# Designing a minibinder for a nuclear transport factor 2 family protein

Target, from an unclassified Novosphingobium: MSEELLQQMLDYKEIIELKARFGRLADAKDWEGFKNVFTPDATFDLGNGQLMHGGETYAYAVRDMLKGATSLHRFLMPEITFEGPTEARGIWMINDYNEWQPDPKTGERCGYKGYGREYETYRKINGAWKITSWRLRYDRLDPLPREPLPKSIAGGPDTLRDDAYLSAVVNPRGS

Starting binder, 77 residues: MTLRERIEEIAEKLKSGDEDELAYARELLRDMLINGGDGDDDDDDEVDSEDLLMAIQYFVQAAAKLYEKEKEKKKKN

Predicted starting complex, target first:
């Protein structure tokens, strides 16, 4: 394998992990970390062609949107195309789940789930890949059913935020 | 008032930059996501995917504008 192809495979891994951090950090409500997956000049389109500008600005808008929510963002089946040693684009299938506290009187659920695609461009800056543009297109977006569901085993992403636990699972001892 | 009209009202209040109105608009948006609208109790008040998407778009875009306004105020002070 040529040195160029090897580097491109390593860059592919880094972009996959960058997108994994995009979802994990938002779900963990780590807005400082979430902001840092973007370039400062990144652009964001929620599907209506009206661009938001700035990774910091977008991150804190998402913080406001997800305040009080349990969110689960999942990204899968990417198509990554390199356009040079420091430029790439990606197409991701996505789903998300966002749930706020239910109505305390009725128990009716508050939230939504979505299924769609995200289109991104990436730049490698100072040895690190970052998202430079992001566009969302939902194919399906539904409110949660109003009737309560059984509680989750772990209470959602907030209880799975323990980095020591996650490190043990993904980086077993003796690595 | 239709769900779409309520979403547009929320978006307009968020453009104002008044913190009290933004807090009210946030609460209205939350109520719409939970209840699907406060209109009549017929099928016209059910949330559909386009209205929910529009509400999400307006809220996030308005929150971004508010953040920029707050950031500019802090720089000036």
């Amino acid at each position: 394998m040529s040195e160029e192809l090897l580097q491109q495979m390593l860059d592919y891994k880094e972009i996959i992990e960058l997108k994994a951090r995009f979802g994990r950090l938002a779900d963990a409500k780590d807005w400082e970390g979430f902001k840092n997956v973007f370039t400062p000049d990144a652009t964001f389109d929620l599907g209506n062609g009206q661009l938001m500008h700035g990774g910091e600005t977008y991150a804190y808008a998402v913080r406001d949107m997800l305040k009080g929510a349990t969110s689960l963002h999942r990204f899968l089946m990417p198509e990554i195309t390199f356009e040079g040693p420091t430029e790439a684009r990606g197409i991701w299938m996505i789903n998300d789940y966002n749930e706020w506290q239910p109505d305390p009187k009725t128990g009716e659920r508050c939230g939504y789930k979505g299924y769609g695609r995200e289109y991104e461009t990436y730049r490698k800056i100072n040895g690190a890949w970052k998202i430079t543009s992001w566009r969302l297109r939902y194919d399906r977006l539904d409110p949660l059913p109003r009737e309560p569901l059984p509680k989750s085993i772990a209470g959602g992403p907030d209880t799975l935020r323990d980095d020591a636990y996650l490190s043990a699972v993904v980086n077993p001892r003796g690595s | 008032m239709t769900l779409r009209e309520r979403i547009e009202e929320i978006a307009e209040k968020l453009k104002s930059g008044d913190e009290d109105e933004l807090a009210y608009a946030r609460e209205l948006l939350r109520d719409m996501l939970i209840n699907g609208g406060d209109g009549d109790d017929d099928d016209d008040d059910e949330v559909d995917s386009e209205d929910l998407l529009m509400a999400i778009q307006y809220f996030v875009q308005a929150a971004a504008k508010l953040y920029e306004k707050e950031k500019e105020k802090k720089k000036k002070n």

Binder helix 3 lies across target L46, M52, Y112, Y138, L141 and the helical stretch from E56 to M65. Binder helix 2 reaches target D64 and the loops bearing Q101, C110 and R146. The structures and binding effects described here may be plausible, but all are computed predictions and none is measured.

Each variant is built on and compared with the reference, the best design so far. Mutations always refer to the binder.

## Helix 3 and the loop-facing side of helix 2

What does Q57H do? Binder Q57 hydrogen-bonds to the target's L46 backbone and rests against L46 and N48.

Prediction: Little change is expected. Histidine keeps both neighbors and hydrogen-bonds to N48 instead, apparently an even trade.

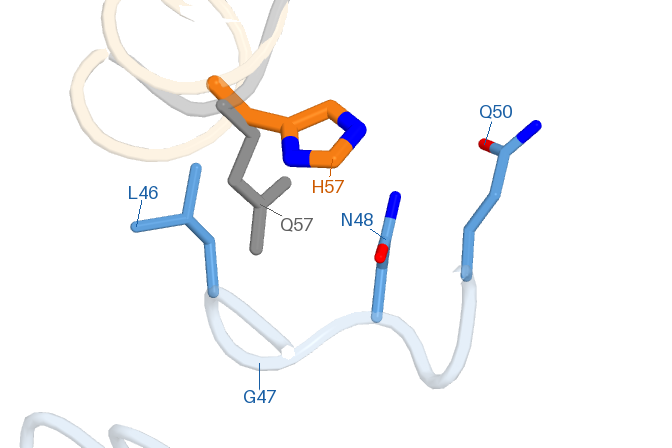
Q57H beside target L46, G47, N48 and Q50; close-ups show the old side chain in gray, the new in orange and target residues in blue. Dashes in these pictures mark polar contacts in a single prediction; the text counts only contacts that most of the models share.

How does R30F/S49D fare? Binder R30 bonds to the target's Q101 backbone and touches C110, while S49 contacts target L141 and bonds to its backbone.

Prediction: The pair is expected to be neutral. F30 meets target W100 and C110, perhaps offsetting its lost hydrogen bond. D49 keeps serine's contacts but sits near the like-charged target D142.

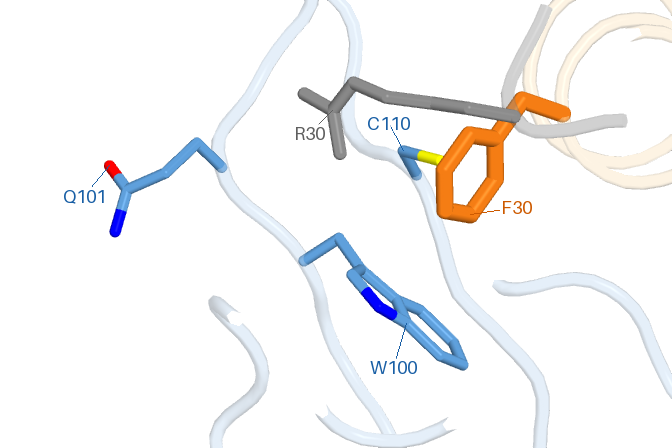
R30F with target W100, Q101 and C110.

What about I34Q/E70N? Binder I34 leans on target C110, and E70 has no lasting partner.

Prediction: Binding should stay much the same. Q34 still reaches C110 and N70 remains free, suggesting that neither position needs its original chemistry.

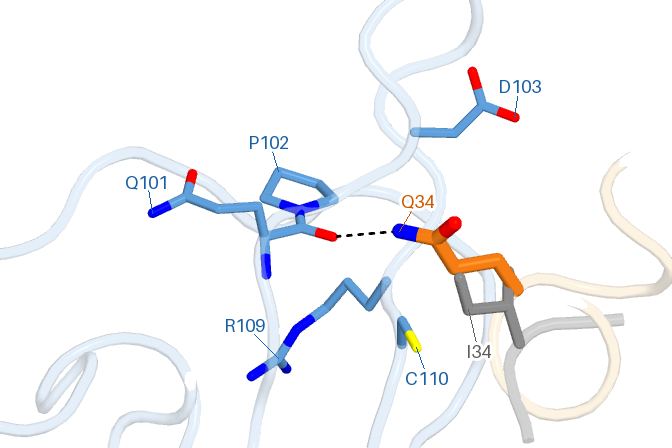
I34Q near target Q101, P102, D103, R109 and C110.

What follows from F59R/A64I? Binder F59 lies against target D64 and M65, and A64 against target M52.

Prediction: No net change is expected. R59 forms a salt bridge with target D64, and I64 spreads across target M52, T57 and A61. Binder V60, Q61 and Y67 lose some packing, which may cancel these gains.

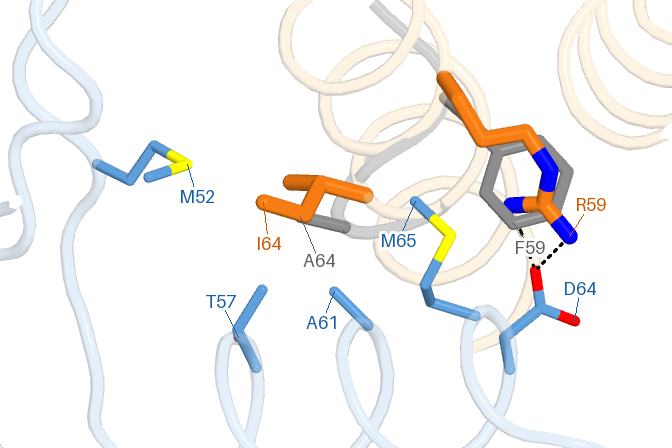
F59R and A64I with target M52, T57, A61, D64 and M65.

How does Q57Y compare with the glutamine that bonds to the target's L46 backbone?

Prediction: The two should perform alike. Tyrosine touches target L46 and N48 without that bond, so the bond seems dispensable.

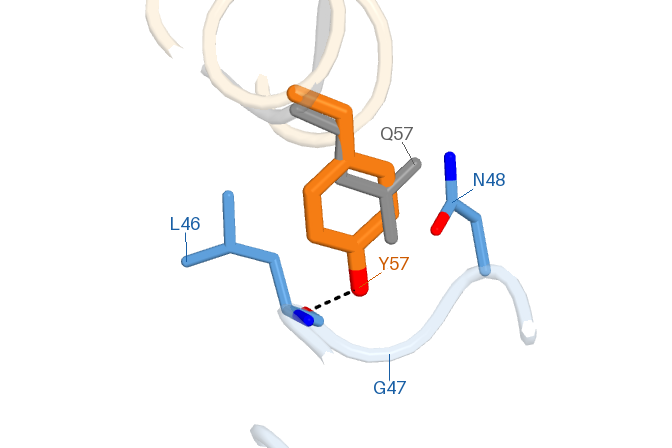
Q57Y beside target L46, G47 and N48.

What is the effect of R30K/I34A? Both original residues touch target C110, and R30 also bonds to the Q101 backbone.

Prediction: It is expected to make little difference. K30 disengages and A34 only grazes C110, so these contacts probably contribute little.

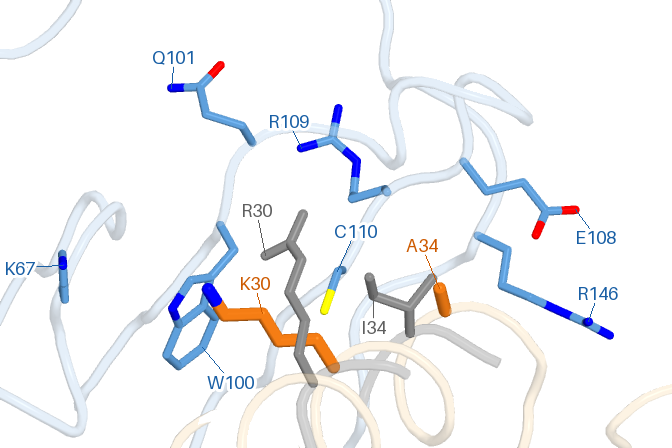
R30K and I34A near target K67, W100, Q101, E108, R109, C110 and R146.

## Around target Y112 and the flanking loops

What does L33S/I56L do? Binder L33 brushes target G111 and Y112, while I56 nestles among target M65, Y112 and L141.

Prediction: The pair is expected to hurt. S33 loses touch, L56 keeps only M65, and the binder moves, losing hydrogen bonds to target Q101 and R146. Reduced hydrophobic packing is a plausible cause, but neither mutation can be singled out.

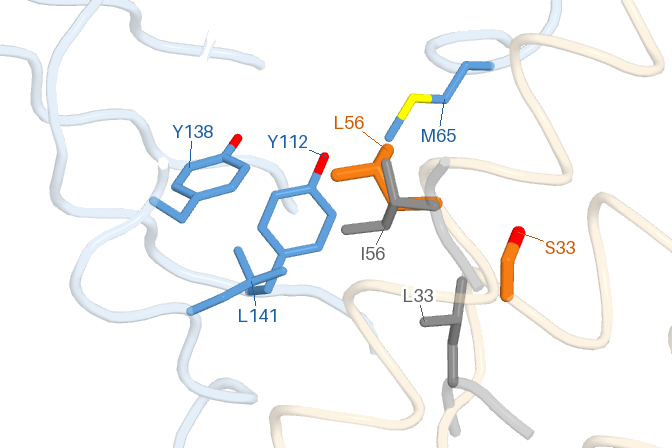
L33S and I56L with target M65, Y112, Y138 and L141.

How does a negative charge, Q57E, fare where glutamine meets target L46 and N48?

Prediction: Binding is expected to hold steady. Glutamate keeps both neighbors and hydrogen-bonds to N48, further evidence of a permissive position.

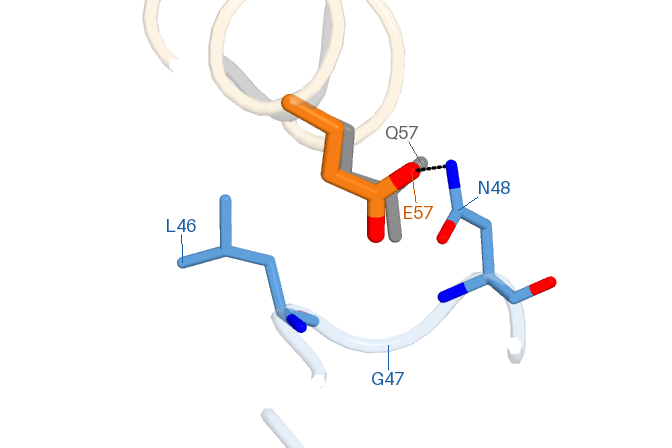
Q57E beside target L46, G47 and N48.

What happens with R30V, replacing the arginine that reaches target Q101 and C110?

Prediction: No real change is expected. Valine makes no lasting contact, and binder N35 loses its bond to target R146, so both links appear optional.

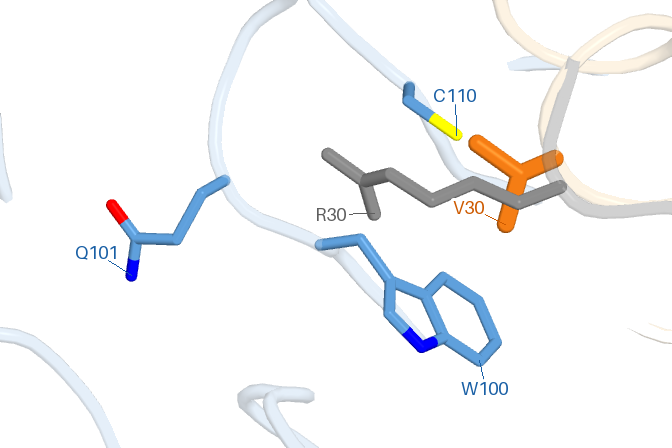
R30V near target W100, Q101 and C110.

## Along target E56 to M65

What does F59R do by itself, in place of the ring against target D64 and M65?

Prediction: It is expected to help, and this variant becomes the reference. Arginine keeps the M65 contact and adds both a salt bridge and a hydrogen bond to the D64 backbone. Binder Q61 also bonds to the target's Q50 backbone. A long side chain with a polar tip probably suits this partly greasy, partly polar spot, and A64I seems to have masked the benefit earlier.

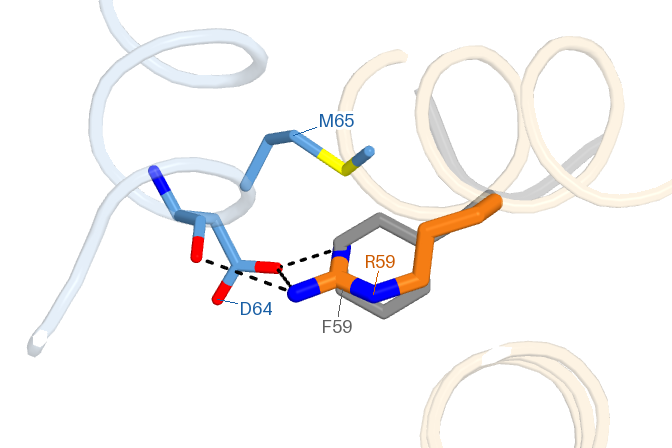
F59R with target D64 and M65.

How does L22D/Y67N fare? Binder L22 skims target D64, while Y67 hydrogen-bonds to target E56 and covers E56, T57 and Y60.

Prediction: This is expected to hurt badly. D22 has no partner, N67 bonds to target D64, and binder R26 and R59 lose their salt bridges to D64. A new bridge from binder K71 to target E56 does not compensate. Losing the ring and adding negative charge near D64 may both contribute.

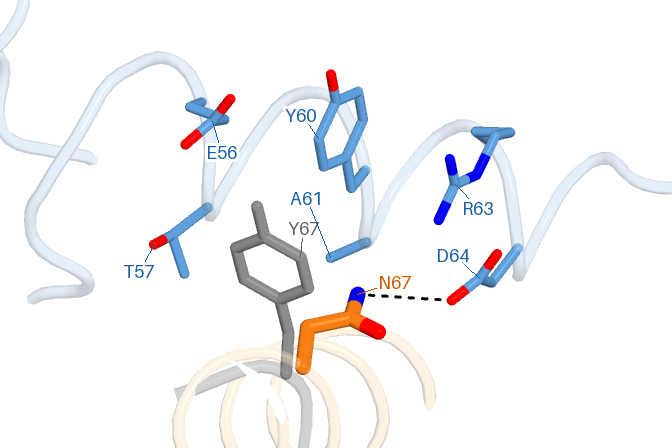
Y67N with target E56, T57, Y60, A61, R63 and D64.

What about A64G, which removes the methyl group touching target M52?

Prediction: The variant should match the reference. Glycine only grazes target M52, T57 and A61, so the methyl seems to add little.

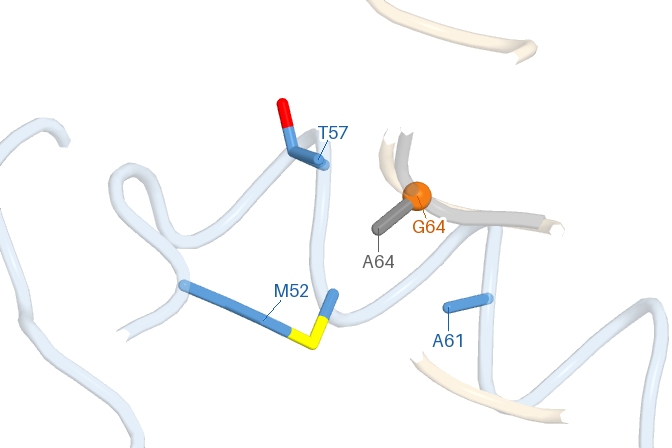
A64G near target M52, T57 and A61.

## From target M65 across to L141

What does I56M change, given isoleucine's seat among target M65, Y112 and L141?

Prediction: Its expected effect is neutral. Methionine meets target Y138 instead, so one hydrophobic contact may substitute for others here.

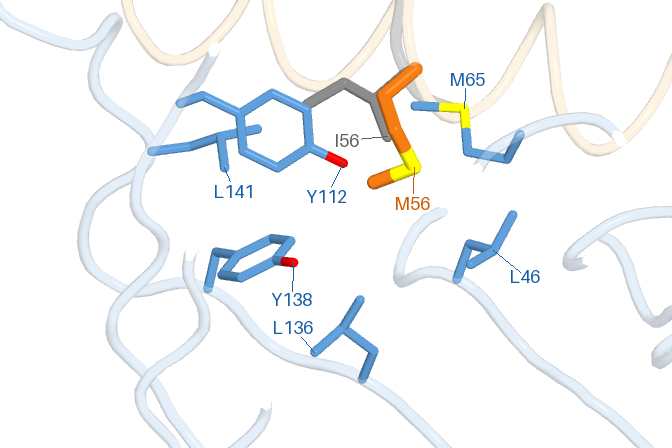
I56M among target L46, M65, Y112, L136, Y138 and L141.

How does L22M/R59K compare? Binder L22 skims target D64, and R59 engages the D64 side chain and backbone as well as M65.

Prediction: The combination is expected to hurt. M22 makes no lasting contact. K59 keeps the salt bridge and M65 contact but loses the backbone bond, as does binder Q61 at target Q50. Charge alone may be insufficient, although L22M could share the blame.

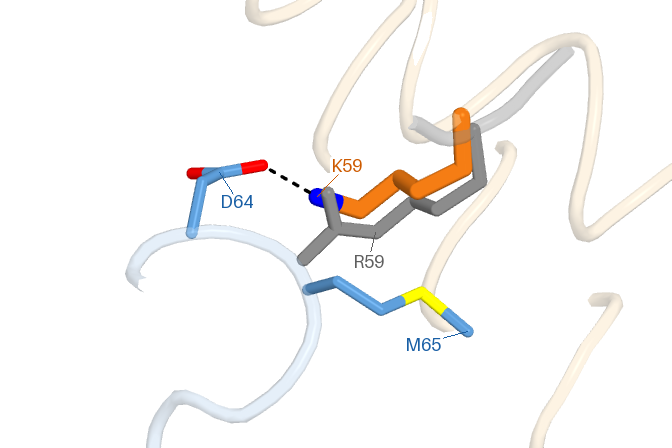
R59K with target D64 and M65.

What does R59A do to the arginine's contribution at target D64 and M65?

Prediction: Alanine is expected to hurt. It loses D64 and scarcely reaches M65, while helix 2 contacts rearrange. The position apparently needs length and a polar tip.

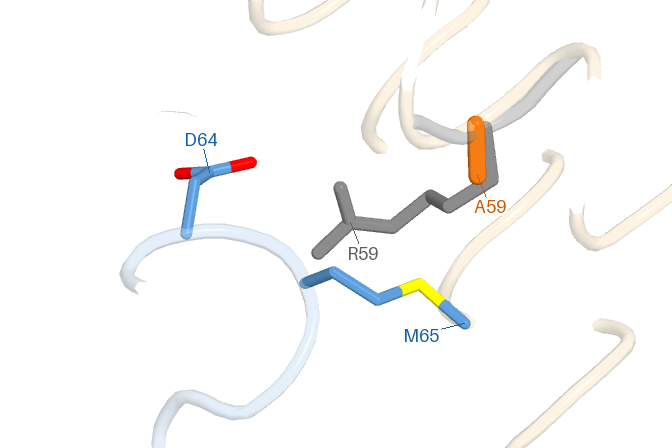
R59A with target D64 and M65.

What follows from R26M/S49D? In the reference, binder R26 forms a salt bridge with target D64, and S49 bonds to the target's L141 backbone.

Prediction: The pair is expected to help and becomes the reference. M26 and D49 only brush their old partners. Binder R59 gives up its bonds to D64 and hydrogen-bonds to the target's M65 backbone instead. These contacts do not explain the gain, and neither mutation is tested alone.

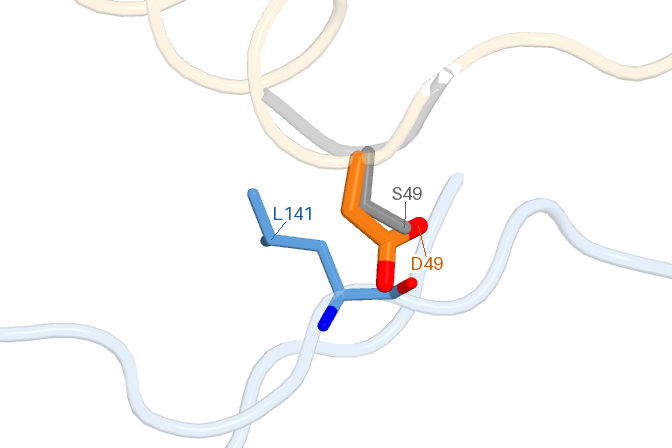
S49D beside target L141.

## What the target favors

The best design carries R26M/S49D/F59R and is predicted to bind far better than the start, with a confidently modelled interface.

Final sequence: MTLRERIEEIAEKLKSGDEDELAYAMELLRDMLINGGDGDDDDDDEVDDEDLLMAIQYRVQAAAKLYEKEKEKKKKN

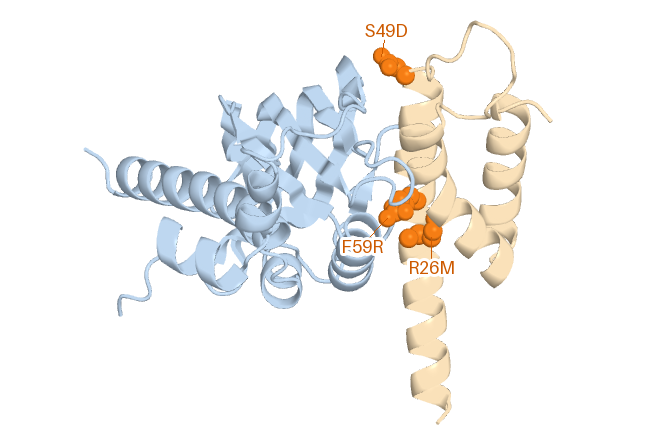
The final complex, with the target in pale blue, the binder in pale orange and side chains that differ from the start as orange spheres.

The predictions favor arginine at binder position 59, lying along target M65 and hydrogen-bonding to the nearby backbone. Its salt bridge is absent from the best design and so appears optional. M26 and D49 are favored as a pair.

Hydrophobic binder residues carry the modelled center: L52, L53, I56 and V60 cover target L46, M52, M65, Y112, Y138, L141 and P143. Of these only position 56 is varied, and it accepts methionine. Binder L29 and L33 add packing from helix 2, and the Y67 ring covers target E56, T57 and Y60.

Binder positions 30, 34 and 57 tolerate varied chemistry, while 64 seems best kept small. The predictions argue against R59A and against the pairs L22M/R59K, L33S/I56L and especially L22D/Y67N.